# Mutating a nanobody against a DUF2845 domain-containing protein

Our target is a DUF2845 domain-containing protein.

Target sequence: MSMANRYLLGCLLALSMMPAAQASMRCGTTLINEGDLTVDVLRKCGEPDHREVIPPSSPQGGGVTVEQWVYGPSNGMYRYLRFLDGKLVEIRVTRG

Starting nanobody, numbered sequentially along the chain: EVQLVESGGGLVQAGGSLRLSCVASGIDVRTAFLAWYRQPPGNERDWVATILNRYTYYADSVKGRFTVSRDNAKNTLYLQMNSLEPEDTATYYCWDFDNKIWGQGTLVTVSS

Predicted starting complex, target first:
């Protein structure tokens, strides 16, 4: 196996192991990232079009406060954000 | 359809360890919003741990002793339980927040 093949295999394995745990979303010229607080997202992206808060005492909360925010539609796309205890943990983008 | 099937429960002595499994179908455990709950005999179901993406949360009573993890190839969520105490005796359930589905449960008995 050539040295180039070993590097390519290593790079592919490294790329395949890159965490999907950190995601970003663009709001105009700014970015929000996993770990951002609700106030940071409001400042950068403005008020969501829909917002739901699930308290920790409910089965849907699982011991934490869950917030679900929706931005859109924008160009046929919706952006779904989920916060656990005020920290952004999930960003999903989907069409319509 | 979404299904969750727990296994790995049994009788273990205090101070011992046990690993529970929750095999999922119809969802992807990599990205699913999942939790472990437990129901002690004669009591209500209590929250134990929650996982979503890379984020994990634990009840104070189990912090440092219990750990959630995944095996993505087997589409399985695990609960590693160390330093078990008699008060950990319960039926343990896996829960999917988005689909609102419980598993059937697996019984853990911790003897003194």
């Amino acid at each position: 196996m050539s040295m180039a093949n070993r590097y390519l295999l290593g790079c592919l394995l490294a790329l395949s192991m890159m965490p999907a745990a950190q995601a970003s979303m663009r709001c105009g010229t700014t970015l929000i990232n996993e770990g951002d607080l609700t106030v940071d997202v409001l400042r950068k992206c403005g008020e969501p079009d829909h917002r739901e808060v699930i308290p920790p005492s409910s089965p849907q909360g699982g011991g934490v406060t869950v917030e679900q925010w929706v931005y859109g539609p924008s160009n046929g796309m919706y952006r779904y954000l989920r916060f656990l205890d005020g920290k952004l943990v999930e960003i999903r983008v989907t069409r319509g | 359809e979404v299904q969750l099937v727990e296994s790995g429960g049994g009788l273990v002595q205090a101070g011992g360890s046990l690993r529970l499994s929750c095999v999922a179908s119809g969802i992807d455990v990599r990205t699913a919003f999942l939790a472990w709950y437990r129901q002690p005999p004669g009591n209500e179901r209590d929250w134990v741990a929650t996982i979503l993406n890379r984020y994990t949360y634990y009840a104070d009573s189990v912090k440092g002793r219990f750990t959630v993890s995944r095996d993505n190839a087997k589409n399985t969520l695990y609960l590693q339980m160390n330093s078990l105490e008699p008060e950990d005796t319960a039926t343990y359930y896996c829960w999917d927040f988005d689909n609102k589905i419980w598993g059937q449960g697996t019984l853990v008995t911790v003897s003194s």

All the structures here, and all the verdicts on whether a mutation helps, hurts or leaves binding unchanged, come from computation rather than experiment.

Design 1. We mutate the nanobody from T to Y at position 31, F to Y at 33 and K to R at 100, and it ranks worse. In CDR1, F33 lies against target V66, R82 and L84, while T31 only grazes target E90; K100 in CDR3 has no stable partner. The mutant cannot be placed reliably, so we cannot say which mutation is responsible.

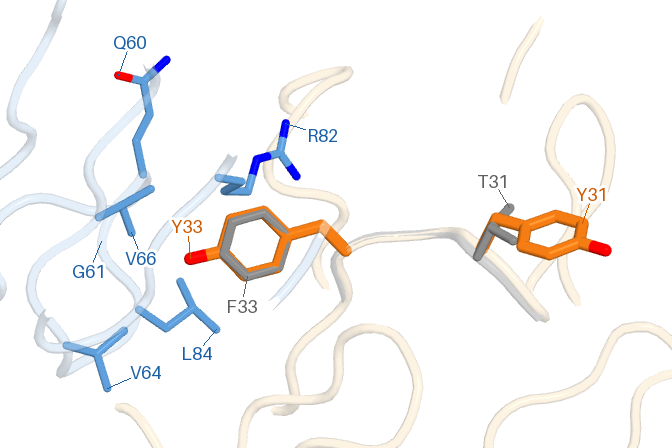
F33Y and T31Y laid onto the earlier pose near target V66, R82 and L84, with old side chains gray, new ones orange and target residues blue. In every panel, a dashed line is a polar contact in that particular model; only those that persist from model to model count as bonds in the text.

Design 2. Y to F at position 57, with F to R at 97, is predicted to stabilize the complex. In CDR2, F57 keeps the tyrosine's contacts with target V64 and L84 and adds D85. F97 rested along the target's Q60–G62 stretch; R97 hydrogen-bonds to the Q60 backbone, though its positive charge sits close to target R82. Either mutation could account for the gain, and both enter the working design.

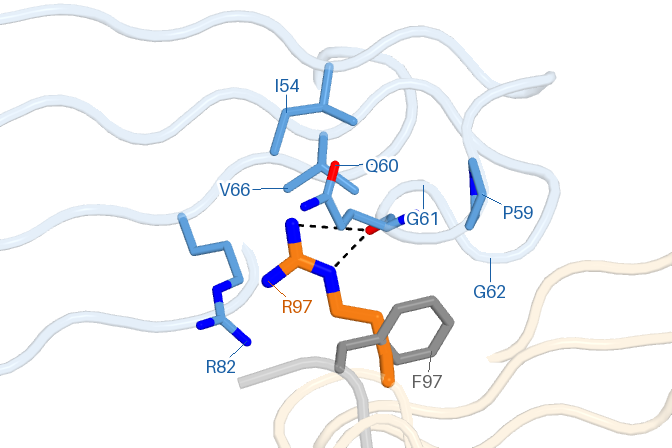
F97R beside target Q60, G61, G62 and R82.

Design 3. With L to Q at position 52, predicted affinity is higher. The leucine leaned on target L84 and V89, whereas the glutamine hydrogen-bonds to target R82. A neutral amide can accept a hydrogen bond from arginine, which probably suits this spot better than a purely hydrophobic side chain. Q52 joins the working design.

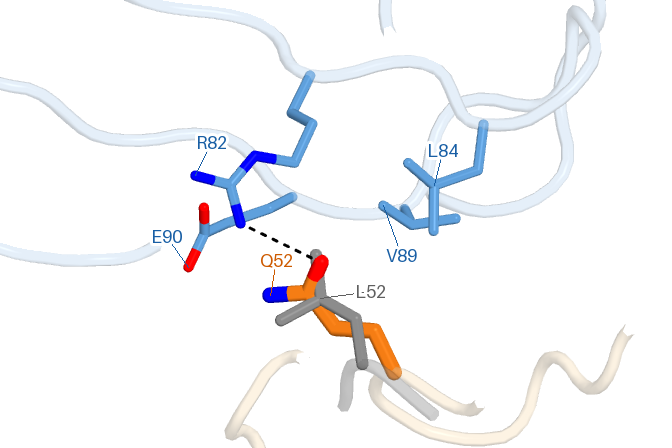
L52Q among target R82, L84, V89 and E90.

Design 4. Next come N to L at position 53, Y to Q at 55 and D to E at 98, for a large predicted loss. N53 was hydrogen-bonded to target E34 and the V89 backbone, Y55 covered target G35, K87 and V89, and D98 formed a salt bridge with target R82. With all of them altered, no trustworthy pose emerges.

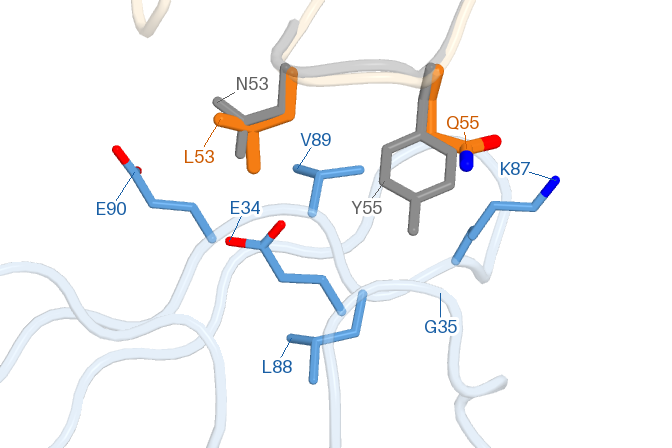
Y55Q and N53L laid onto the earlier pose near target E34, G35, K87 and V89.

Design 5. R to Y at position 97 ranks worse. The arginine's hydrogen bond to the target Q60 backbone disappears, and the tyrosine merely brushes target V64. The nanobody's W47 and T50 also lose their hydrogen bonds to the target G62 backbone, suggesting that position 97 affects how this whole stretch settles against the nanobody.

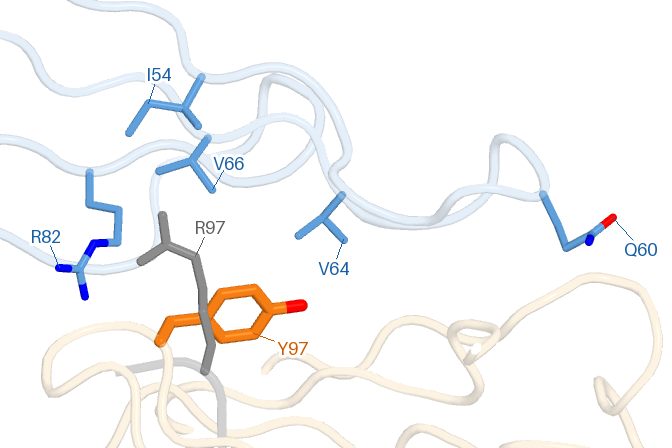
R97Y with target Q60, V64, V66 and R82.

Design 6. Y to H at position 55 makes predicted binding much weaker. The tyrosine spread over target G35, K87 and V89 and hydrogen-bonded to the G35 backbone. The histidine mutant has no dependable pose, but since this mutation stands alone, we can infer that a smaller, more polar ring is a poor substitute.

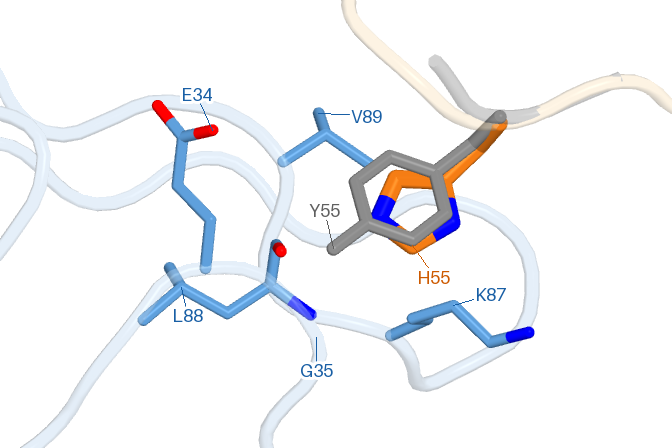
Y55H laid onto the earlier pose beside target G35, K87 and V89.

Design 7. We combine F to L at position 33, Q to L at 52 and Y to H at 55, and the result ranks far worse. L33 retains only target L84 from the phenylalanine's patch, and L52 trades the hydrogen bond to target R82 for packing. H55 hydrogen-bonds to target E34 but leaves G35. Designs 3 and 6 already count against L52 and H55, so L33 need not be at fault.

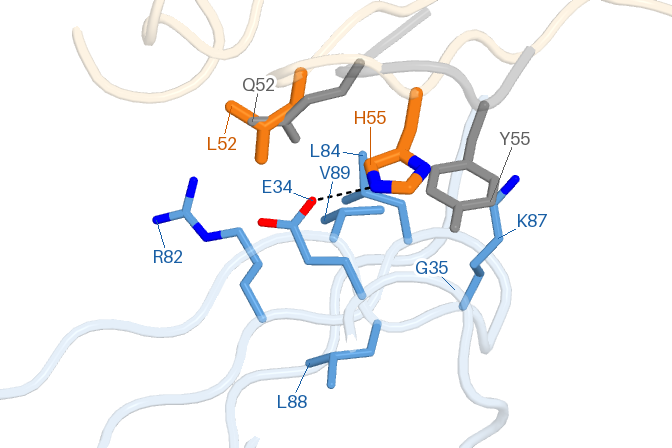
Y55H and Q52L near target E34, R82, L84, K87 and V89.

Design 8. Y to R at position 55, F to L at 57 and K to R at 100 are predicted to destabilize the complex greatly. We give up the rings that lay over target K87 and V89 and over V64 and L84; K100 hardly reached target Q60. The new arrangement is too uncertain to interpret, though losing Y55 is a plausible cause.

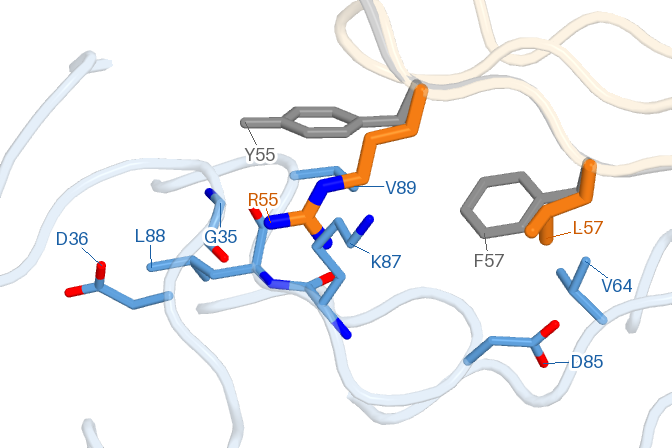
Y55R and F57L laid onto the earlier pose near target V64, D85, K87 and V89.

Design 9. With F to L at position 33 and F to K at 57, predicted affinity is about the same. L33 keeps target R82 and L84 but lets go of G62 and V66. K57 leaves target L84, gaining a salt bridge with D85 and a hydrogen bond to the G63 backbone. Either both mutations are tolerated or their effects cancel. The working design stays as it is.

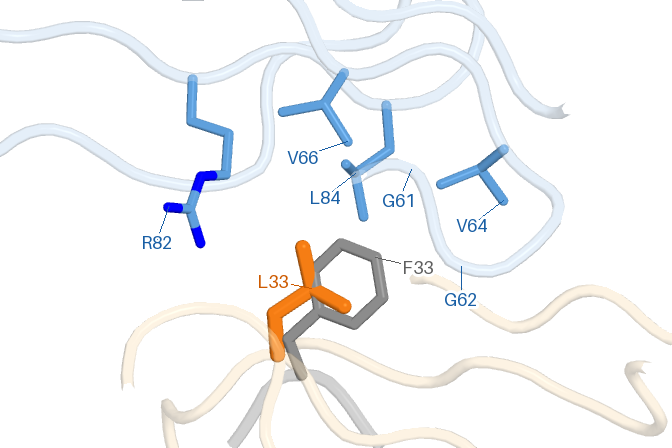
F33L facing target G62, V66, R82 and L84.

Design 10. T to G at position 50, Y to G at 55 and R to Y at 97 give a steep predicted loss. The original side chains hydrogen-bonded to the target backbone at G62, G35 and Q60, respectively. Glycine has no side chain to do that job, and Y97 has already fared poorly alone. The model finds no convincing placement.

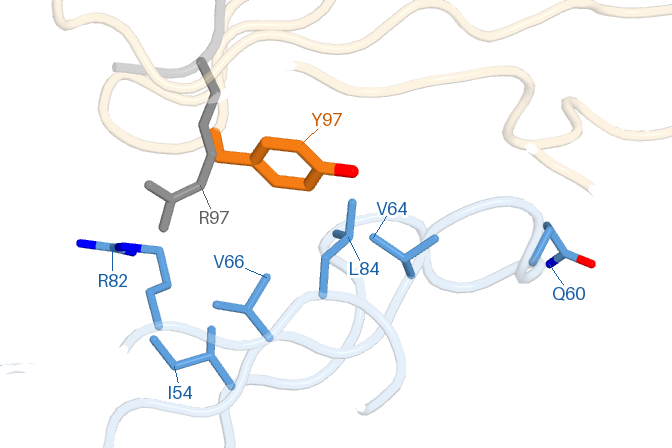
R97Y near target Q60, V64, V66 and R82.

Design 11. After R to Q at position 97, predicted binding is weaker. Glutamine removes the positive charge near target R82, but it loses Q60 and finds no lasting contact. The pose shifts, and the nanobody's W47 and T50 again release the target G62 backbone. Relieving that like-charge pairing is apparently not enough.

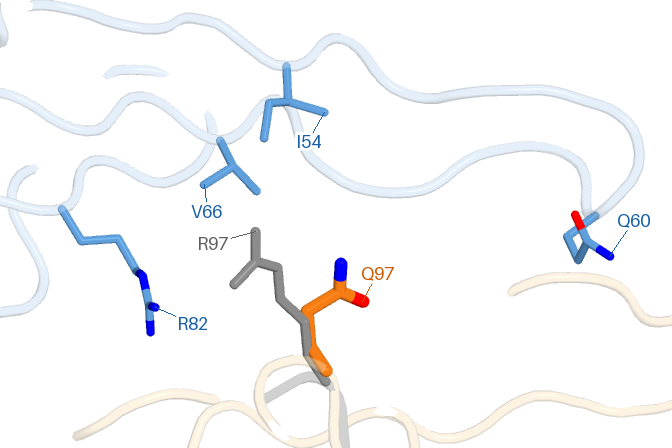
R97Q with target Q60, V66 and R82.

Design 12. F to P at position 33, together with Y to W at 55, ranks far worse. Proline abandons the phenylalanine's patch, scarcely reaching target R82, and may also distort CDR1. W55 still covers target G35, K87 and V89, and adds E34, but lacks the hydrogen bond to G35. We cannot separate the two effects.

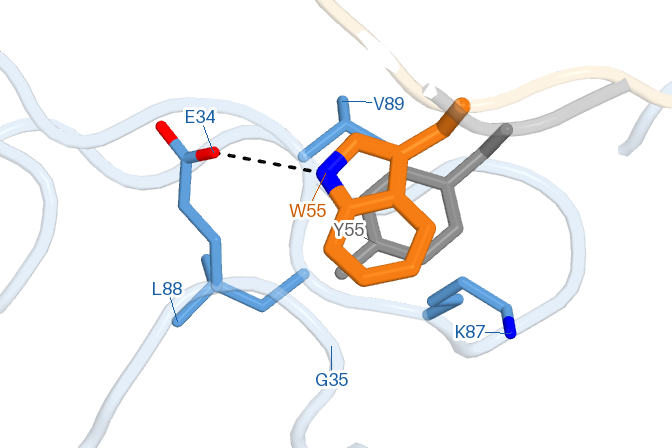
Y55W against target E34, G35, K87 and V89.

Design 13. For Y to D at position 55 and R to Y at 97, predicted affinity is lower. D55 forms a salt bridge with target K87 but gives up G35. Y97 now lies against target Q60, G61, V66 and R82, without the arginine's hydrogen bond, while the nanobody's W95 loses target P59 and Q60. The new contacts seem not to repay the losses.

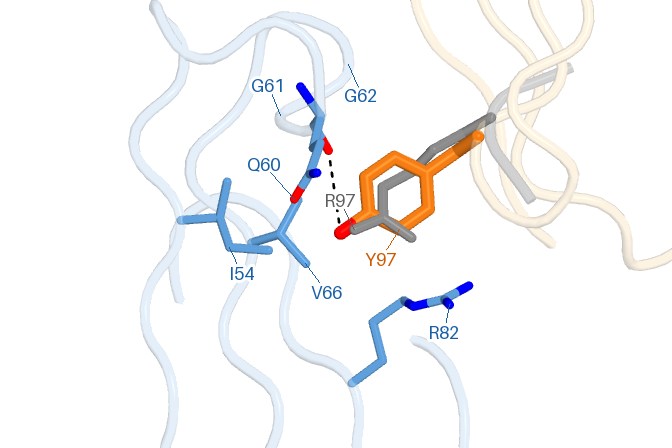
R97Y alongside target Q60, G61, V66 and R82.

Design 14. T to S at position 50, F to T at 57 and R to V at 97 bring a predicted gain. S50 preserves the hydrogen bond to the target G62 backbone, while T57 only skims target V64 and D85. V97 gives up target Q60 to sit against G62, with no charge to oppose R82, and framework residue Y37 gains a hydrogen bond to the target G63 backbone. Smaller side chains may let this glycine-rich stretch fit more snugly, but no mutation can take individual credit. All three enter the working design.

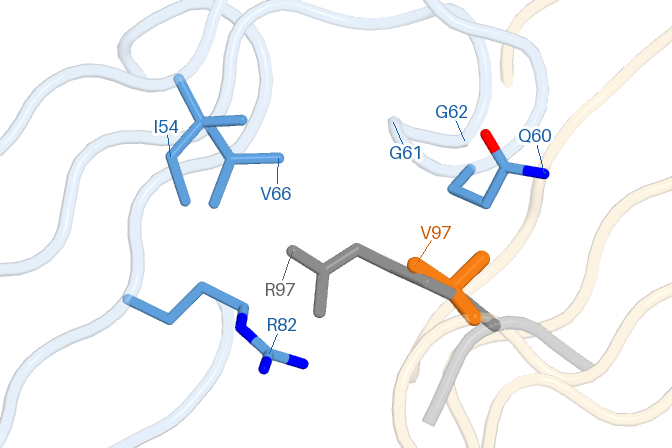
R97V beside target Q60, G61, G62 and R82.

Design 15. Q to L at position 52 and V to H at 97 are predicted to destabilize the complex. Q52 was hydrogen-bonding to target R82 and E90, which leucine can only lean against. H97 leaves target G62 for faint contact with V66 and R82. The pose moves, and the nanobody's Y37, W47 and S50 lose their hydrogen bonds to the target G62–G63 backbone.

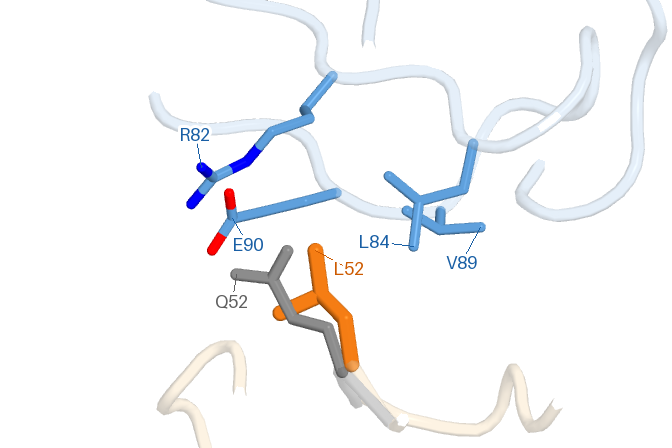
Q52L near target R82, L84, V89 and E90, with the old binder laid onto the new pose.

Design 16. With Y to M at position 55, predicted binding is far weaker. In the working design, the tyrosine now spans target L84, D85, K87 and V89 and hydrogen-bonds to D85. Methionine keeps only V89. Hydrophobicity alone seems insufficient here, probably because the site uses both the broad ring and its hydroxyl.

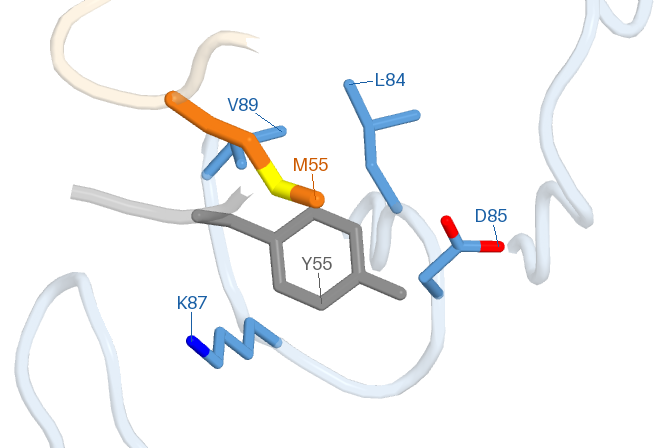
Y55M with target L84, D85, K87 and V89.

Design 17. N to Q at position 53 and R to Y at 54 produce a large predicted loss. N53 hydrogen-bonded to the target V89 backbone, and R54 held target E34 through a salt bridge and a backbone hydrogen bond. The pose shifts, and neither replacement keeps a stable contact. Both the extra length at 53 and the missing charge at 54 could contribute.

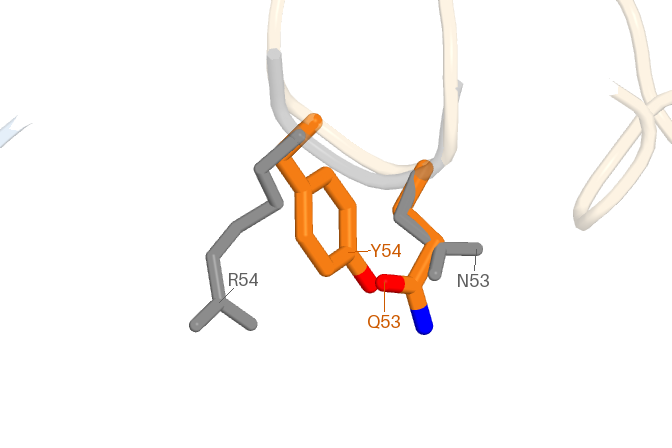
R54Y and N53Q, with the old binder laid onto the new pose and no target residue close enough to draw.

The best overall is design 14, which ranks far better than the start and has a confidently predicted interface. Its net mutations are T to S at position 50, L to Q at 52, Y to T at 57 and F to V at 97.

Final sequence: EVQLVESGGGLVQAGGSLRLSCVASGIDVRTAFLAWYRQPPGNERDWVASIQNRYTTYADSVKGRFTVSRDNAKNTLYLQMNSLEPEDTATYYCWDVDNKIWGQGTLVTVSS

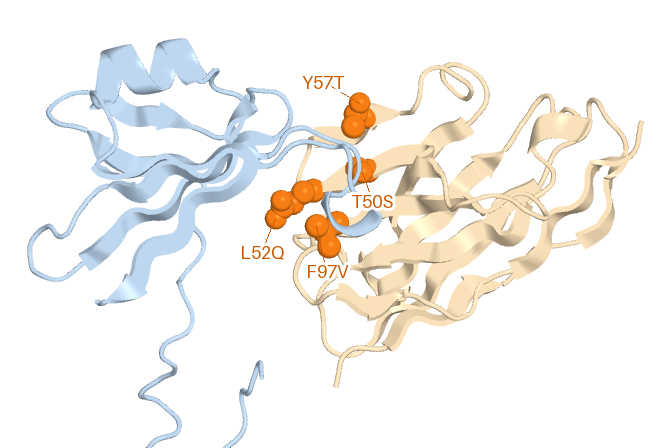
The final complex, with the target pale blue, the nanobody pale orange and the side chains that differ from the start as orange spheres.

So what does this target want? The predictions favor a CDR2 that combines packing with well-placed polar groups. The clearest preferences are for tyrosine at 55, covering target L84, D85, K87 and V89, and a glutamine amide at 52, reaching target R82 and E90. They also favor keeping N53 against the target V89 backbone, positive R54 opposite target E34 and negative D98 opposite target R82, although none of these was mutated alone.

Position 33 appears to suit a hydrophobic side chain over target V66 and L84, with phenylalanine covering more than leucine. The target's P59–G63 stretch offers backbone hydrogen bonds to the nanobody's Y37, W47, W95 and a small hydroxyl side chain at 50. Beside it, compact valine at 97 belongs to the best combination, while position 57 seems fairly permissive.

The predictions argue against replacing Y55, returning to leucine at 52, or putting tyrosine or glutamine at 97, and, less directly, against proline at 33, histidine at 97 and anything that loosens the hold on the target G62 backbone.